Side-chain swaps in a minibinder against NinB

The target, NinB protein: MNFVINTSQDKQNLFNYLKELNSDYIVKVKKQRNNRSNMQNNYYWACIVQPLGESLGYFPDEMHDTLKVKFASEWQSIDINDKQIGLQTVNSTARMNTKEFEVYAEQIRIWALTELGIRLMLPNEYQ

The starting design, a 79-residue minibinder: SPEDEEYSRKILILLRRIFRVGARIIIANRGGQDADALLRQFREWVSVAKRGAKKIKNRRIKAYVRRKTRRQERLVDNS

Here is the predicted structure of the unmutated complex.
Amino acid sequence: MNFVINTSQDKQNLFNYLKELNSDYIVKVKKQRNNRSNMQNNYYWACIVQPLGESLGYFPDEMHDTLKVKFASEWQSIDINDKQIGLQTVNSTARMNTKEFEVYAEQIRIWALTELGIRLMLPNEYQ
Amino acid sequence: SPEDEEYSRKILILLRRIFRVGARIIIANRGGQDADALLRQFREWVSVAKRGAKKIKNRRIKAYVRRKTRRQERLVDNS
């Protein structure tokens, strides 16, 4: 029996089901992945990371990390080898919902155009 | 160990900052802009990452940090 919890009613439905269970049951709870679609992920790597990486001579992993530091990070201080270094920690882009991803991607497209002279494709231009 | 993993994570955080500063230097050089302050920061962080990599226990992470640091140096030098 599978329950997906998106609303308070879904949660109540699960509670009602659990109240009717007796012994001899195993309940597994998994965090739902409600992040970006496969299409948004494919768009990001093909139309943002790859073209920018080619322009800078960066491999995709290097370029993705660069973009996260610039557009998806929070400040923190860390100590390395007895030196205190103020560094931004990056947030996981895998946890962005659709709206957060569109804001992140738009910031990159604007920056690429204004600072690099590179016009990146819009999502509706990518298949 | 948890402590070795934490240390490696700190070095990987620094490495991502090196990528960002390296990109800034490359872009500045394309535009004929002065990059001296960025180069000083880049060289300092690269030095910290190289010394820090010696203490990394996980061989795969150590090799990755050393390879990416040296690659960044080449990209910046050639920009």

The site on NinB has a helical part and a strand part. The helices and an adjoining loop present L56, Y58, W111 and L116, the acidic D61, E62, D65 and E115, and the basic K70. The strands offer hydrophobic I78, I80, I85 and L87, with N81 in a loop. Helix 1 of the binder spans both parts, helix 2 meets the strands, and helix 3 lies by target residues G57 to E62.

All structures and outcomes here come from computational prediction of the interface, and none has been measured. Each mutant is compared with the baseline, the best design so far, which at first is the starting design.

1. I27M, in helix 1, ranks far worse than the baseline. Binder I27 rests in a hydrophobic patch formed by target L56, W111 and L116. Methionine is also hydrophobic, but it is longer, unbranched and more flexible, so it may fit this patch poorly. The mutant cannot be placed reliably on the target, which leaves its own contacts unknown, and the swap is dropped.

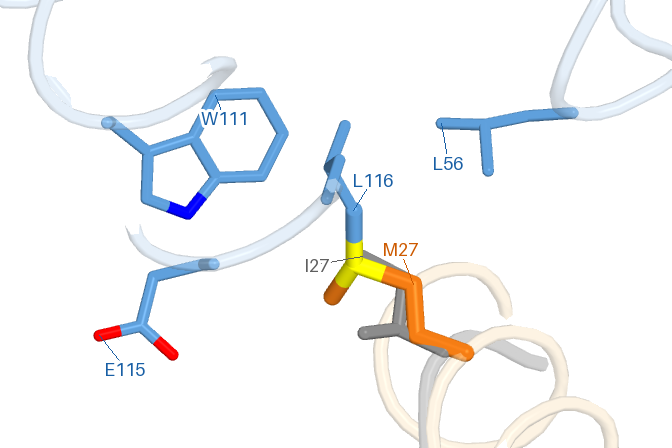
I27M beside target L56, W111, E115 and L116, with the old side chain in gray, the new one in orange and target residues in blue. In every panel, a dashed line is a polar contact in that particular model; the text goes by what most predictions agree on, which may be fewer bonds.

2. K10W, A23I and R30S, all in helix 1, give a mutant predicted to bind far worse. In the baseline, binder K10 lies against target I78 and I80, binder A23 touches target Y58 and shares a backbone hydrogen bond with it, and binder R30 hydrogen-bonds to target S55. The larger tryptophan and isoleucine could crowd their neighbours, while serine may be too short to reach. With no trustworthy model of the complex and the swaps made together, none can be singled out, and none is kept.

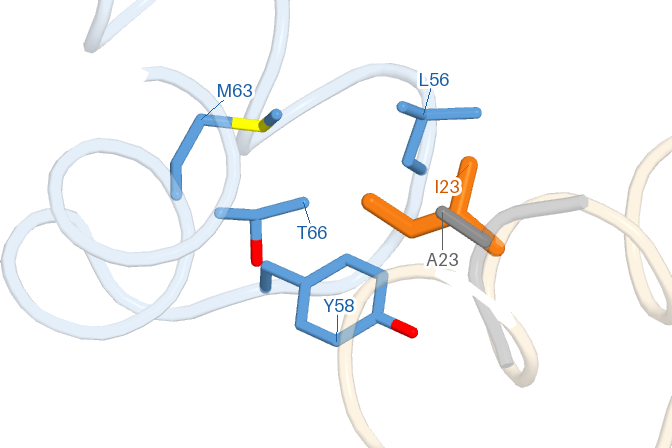
A23I with target L56, Y58, M63 and T66.

3. R71P, in helix 3, underperforms in silico by a wide margin. Binder R71 forms a salt bridge with target E62, leans on F59 and hydrogen-bonds to the backbone of G57. Proline has neither the charge nor the reach for this, and it lacks the backbone NH that helps hold a helix together. Either loss could explain why the mutant finds no dependable position on NinB. Arginine stays.

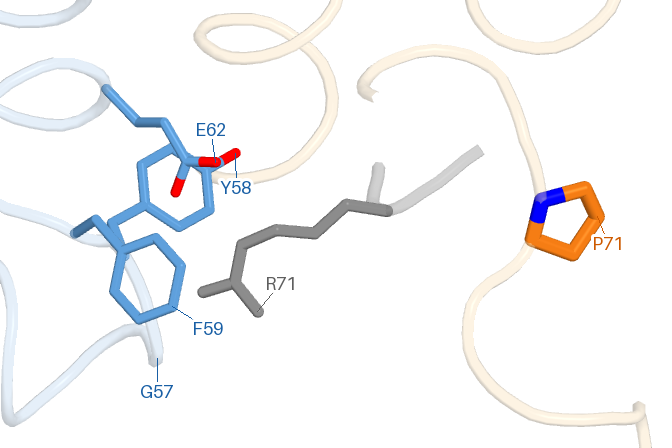
R71P overlaid on the baseline's pose, with target G57, Y58, F59 and E62.

4. With Y7I and R17E in helix 1 and K68M in helix 3, the mutant is expected to be a far weaker binder. Binder Y7 hydrogen-bonds to target N81, binder R17 touches target V69 and L87 while bonding to Q88, and binder K68 pairs with target D61 and E62. The swaps remove a hydroxyl, reverse one charge and erase another. Any of these could matter, and the predicted complex is too uncertain to separate them. The baseline is unchanged.

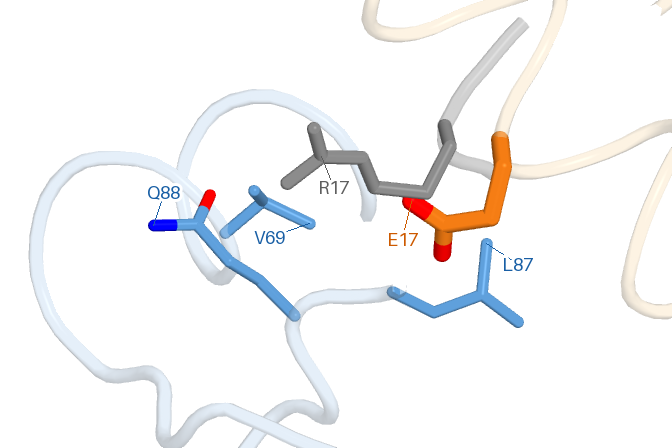
R17E with target V69, L87 and Q88.

5. G52L, in helix 2, ranks far worse. Binder G52 only grazes target N81, so lost contacts do not explain the result, and the mutant's placement is unresolved. Glycine often occupies spots with no room for a side chain, and leucine may collide with the target's loop or with the binder's own helices. Glycine is retained.

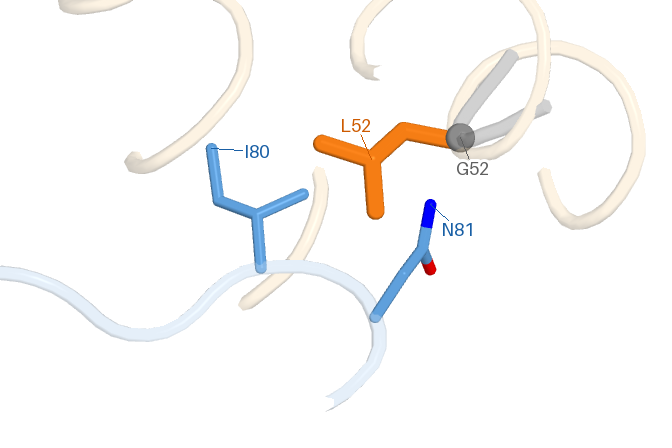
G52L overlaid on the baseline's pose, with target I80 and N81.

6. L14F in helix 1, combined with E44Y and V48K in helix 2, is predicted to bind much worse. Between them, binder L14 and V48 cover target I80, I85 and L87, while binder E44 forms a salt bridge with target K83. Phenylalanine may be too bulky, tyrosine gives up the charge pair, and lysine brings a charge to a greasy surface. No reliable complex emerges to show which matters most, and all are discarded.

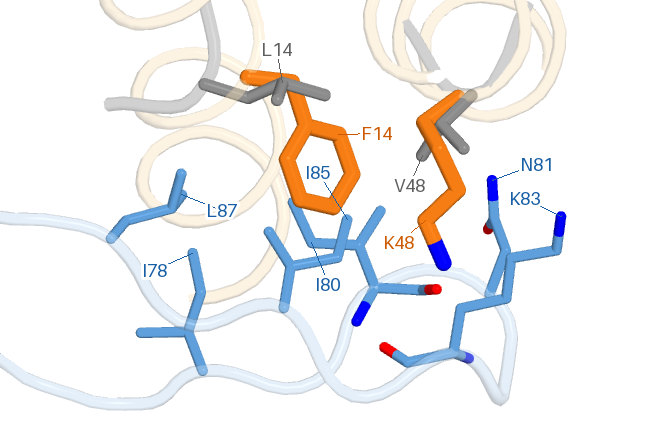
V48K and L14F overlaid on the baseline's pose, with target I78, I80, N81, K83, I85 and L87.

7. R20E, in helix 1, ranks far better. Binder R20 lies against target T66, V69 and K70, which puts its positive charge close to that of the lysine. Glutamate touches the same residues but forms a salt bridge with K70. Because this swap is made alone, the gain belongs to it, most plausibly through turning repulsion into attraction. This mutant becomes the baseline.

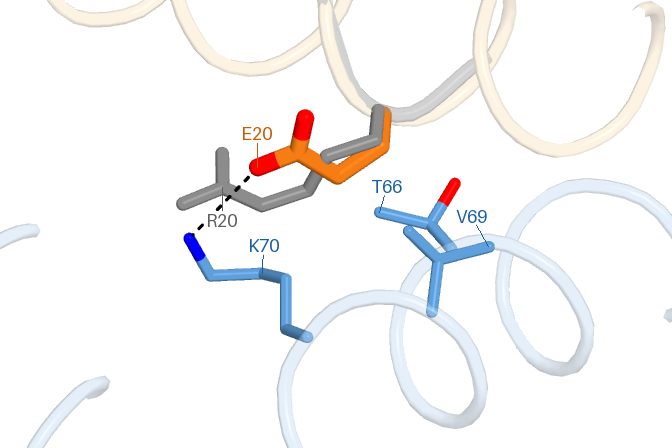
R20E with target T66, V69 and K70.

8. R17M and G31K in helix 1, with R51E in helix 2, outperform the baseline in silico. Binder R17 touches target V69, L87 and Q88, whereas M17 settles against the hydrophobic I85 and L87. Binder G31 has no consistent partner, but K31 reaches target E115, forming a salt bridge and a hydrogen bond to its backbone. Binder position 51 only brushes target N81 before and after. The new charge pair is an appealing explanation, though no mutant isolates it. All three swaps are carried forward.

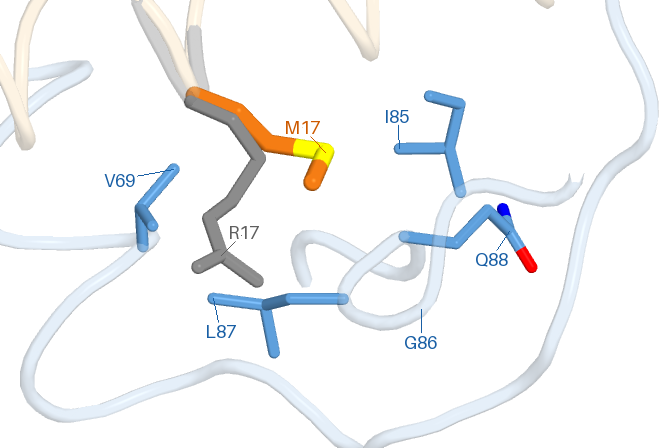
R17M with target V69, I85, G86, L87 and Q88.

9. I13V and F19I in helix 1, with Q72M in helix 3, rank about level with the baseline. Binder position 13 shifts from target Q88 to I78, L87 and T89. Binder I19 keeps the backbone hydrogen bond to target Y58 and the contact with E62, but lies against Y58 in place of D65. Binder M72 trades a hydrogen bond to target Y58 for packing against Y58 and E62. Elsewhere, some packing appears, while binder Y64 loses its bond to target D61. Gains and losses may cancel, and the swaps are not adopted.

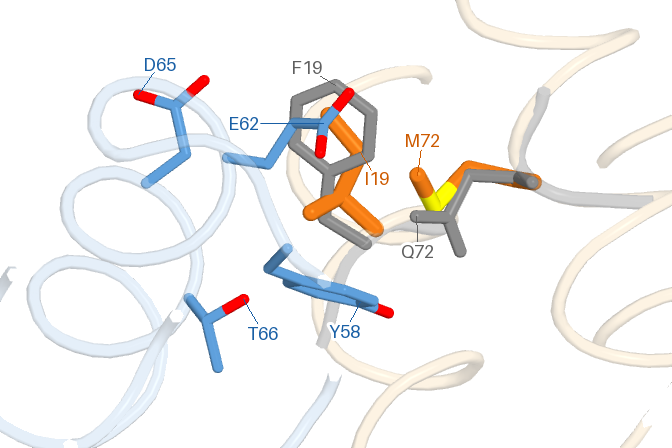
F19I and Q72M with target Y58, E62, D65 and T66.

10. K68D, in helix 3, is expected to make a far weaker binder. Binder K68 forms salt bridges with target D61 and E62. Aspartate would break those pairs and face the acidic patch with a negative charge of its own. That repulsion is inferred, since the mutant has no convincing bound arrangement. Lysine stays.

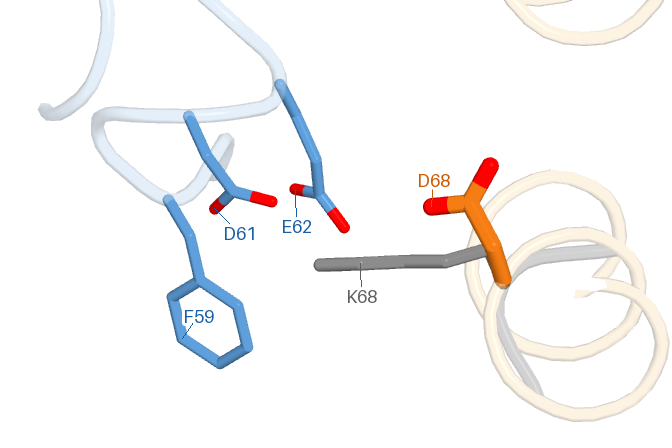
K68D overlaid on the baseline's pose, with target F59, D61 and E62.

11. K10H, F19I and R24K, all in helix 1, together rank worse. Binder position 10 moves its contact from target I80 to I78, binder I19 again exchanges target D65 for Y58, and binder position 24 stays at the fringe of target K70. Binder M17 gains contact with target W75, and binder V48 gains a backbone hydrogen bond with target N81, but binder Y64 again loses target D61. F19I also appears in the neutral mutant 9, which may point to the other swaps, although its companions there could have masked a cost. The baseline stands.

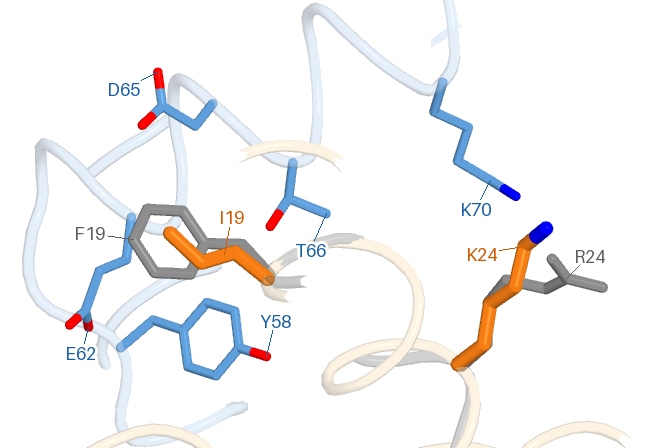
F19I and R24K with target Y58, E62, D65, T66 and K70.

12. M17N, in helix 1, is predicted to bind better. Binder M17 rests against target I85 and L87; asparagine keeps L87, touches Q88 and hydrogen-bonds to the Q88 backbone. A short amide is well suited to pairing with a strand's exposed backbone. It may also let its neighbours settle, since binder I13 now reaches target T89 and binder W45 reaches target L87. N17 joins the baseline.

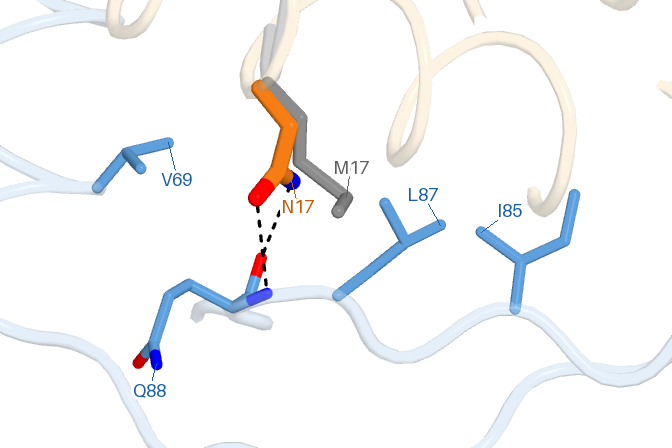
M17N with target V69, I85, L87 and Q88.

13. W45F, in helix 2, leaves the ranking essentially unchanged. Both aromatic side chains cover target I85 and L87, suggesting that the smaller ring is enough. New contacts from binder I13 to target I78 and from binder Q72 to target Y58 bring no evident advantage. The baseline keeps tryptophan.

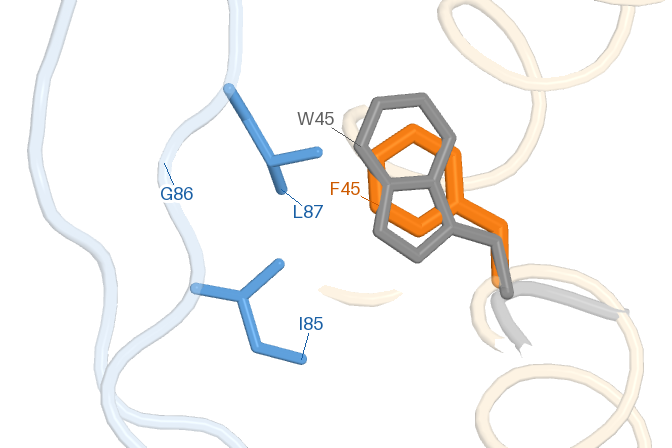
W45F with target I85, G86 and L87.

14. F19Y, in helix 1, performs about the same in silico. Like phenylalanine, binder Y19 lies against target E62 and D65 and shares a backbone hydrogen bond with Y58. The added hydroxyl finds no new partner, which probably explains the lack of effect. Phenylalanine remains.

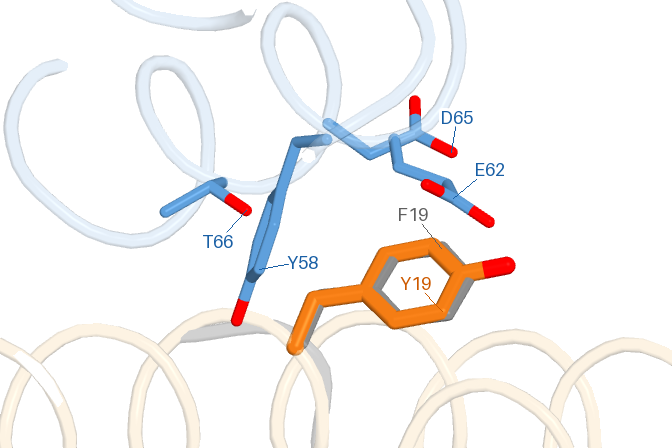
F19Y with target Y58, E62, D65 and T66.

15. I27V, in helix 1, is predicted to bind about as well as the baseline. The shorter valine keeps target L116 but loses L56 and W111, and binder K31 loses its hydrogen bond to the backbone of target E115. The contacts do not explain why this costs so little. Set beside I27M, tested on an earlier baseline, the result suggests that a compact, branched shape matters more than covering the whole patch. Isoleucine is kept.

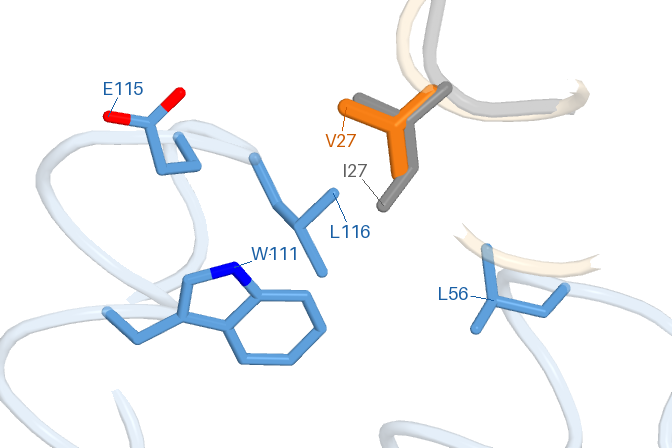
I27V with target L56, W111, E115 and L116.

16. R30Q, in helix 1, ranks on a par with the baseline. Binder R30 hydrogen-bonds to both the backbone and the side chain of target S55, while glutamine keeps only the backbone bond. The charge and the side-chain bond therefore seem dispensable. The swap is not carried forward.

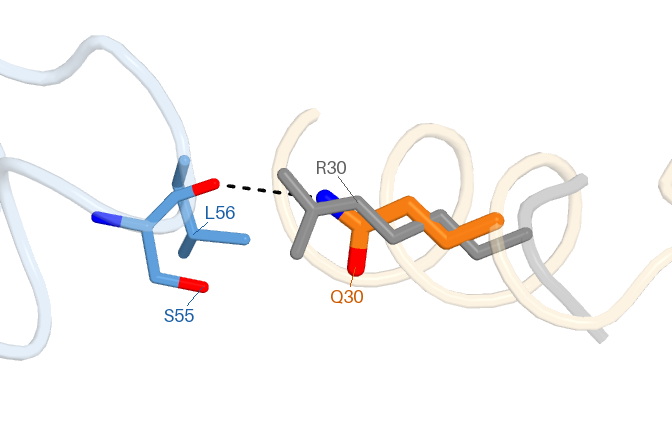
R30Q with target S55 and L56.

The best design overall is mutant 12, which differs from the start by R17N, R20E, G31K and R51E. It ranks far better than the starting design, and its interface is predicted with confidence.

Its sequence: SPEDEEYSRKILILLRNIFEVGARIIIANRKGQDADALLRQFREWVSVAKEGAKKIKNRRIKAYVRRKTRRQERLVDNS

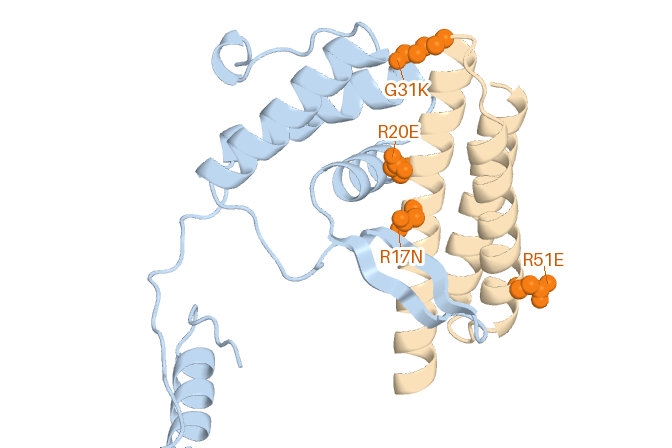
The whole final complex, with NinB in pale blue, the binder in pale orange and the side chains that differ from the start as orange spheres.

Along the helical part of NinB, the predictions favor a binder that answers each local charge with its opposite. The clearest cases are glutamate at binder position 20, facing target K70, and lysine at binder position 68, facing target D61 and E62. Binder R71 near target E62 and binder K31 near target E115 fit the same pattern on less direct evidence, since the first is replaced only by proline and the second arrives with other swaps.

On the strands, the favored design covers target I80, I85 and L87 with hydrophobic side chains at binder positions 11, 13, 14, 45 and 48, and uses asparagine at 17 to reach the backbone of target Q88. Near target L116, the predictions favor isoleucine or valine at binder position 27. There is latitude for phenylalanine or tyrosine at binder position 19, arginine or glutamine at 30, and tryptophan or phenylalanine at 45.

The predictions disfavor a binder with arginine at 20, aspartate at 68, methionine at 27, leucine in place of glycine at 52 or proline at 71. Extra bulk at binder positions 10, 14 and 23 and a charge at 48 also deserve caution, although those swaps are tested only in combinations.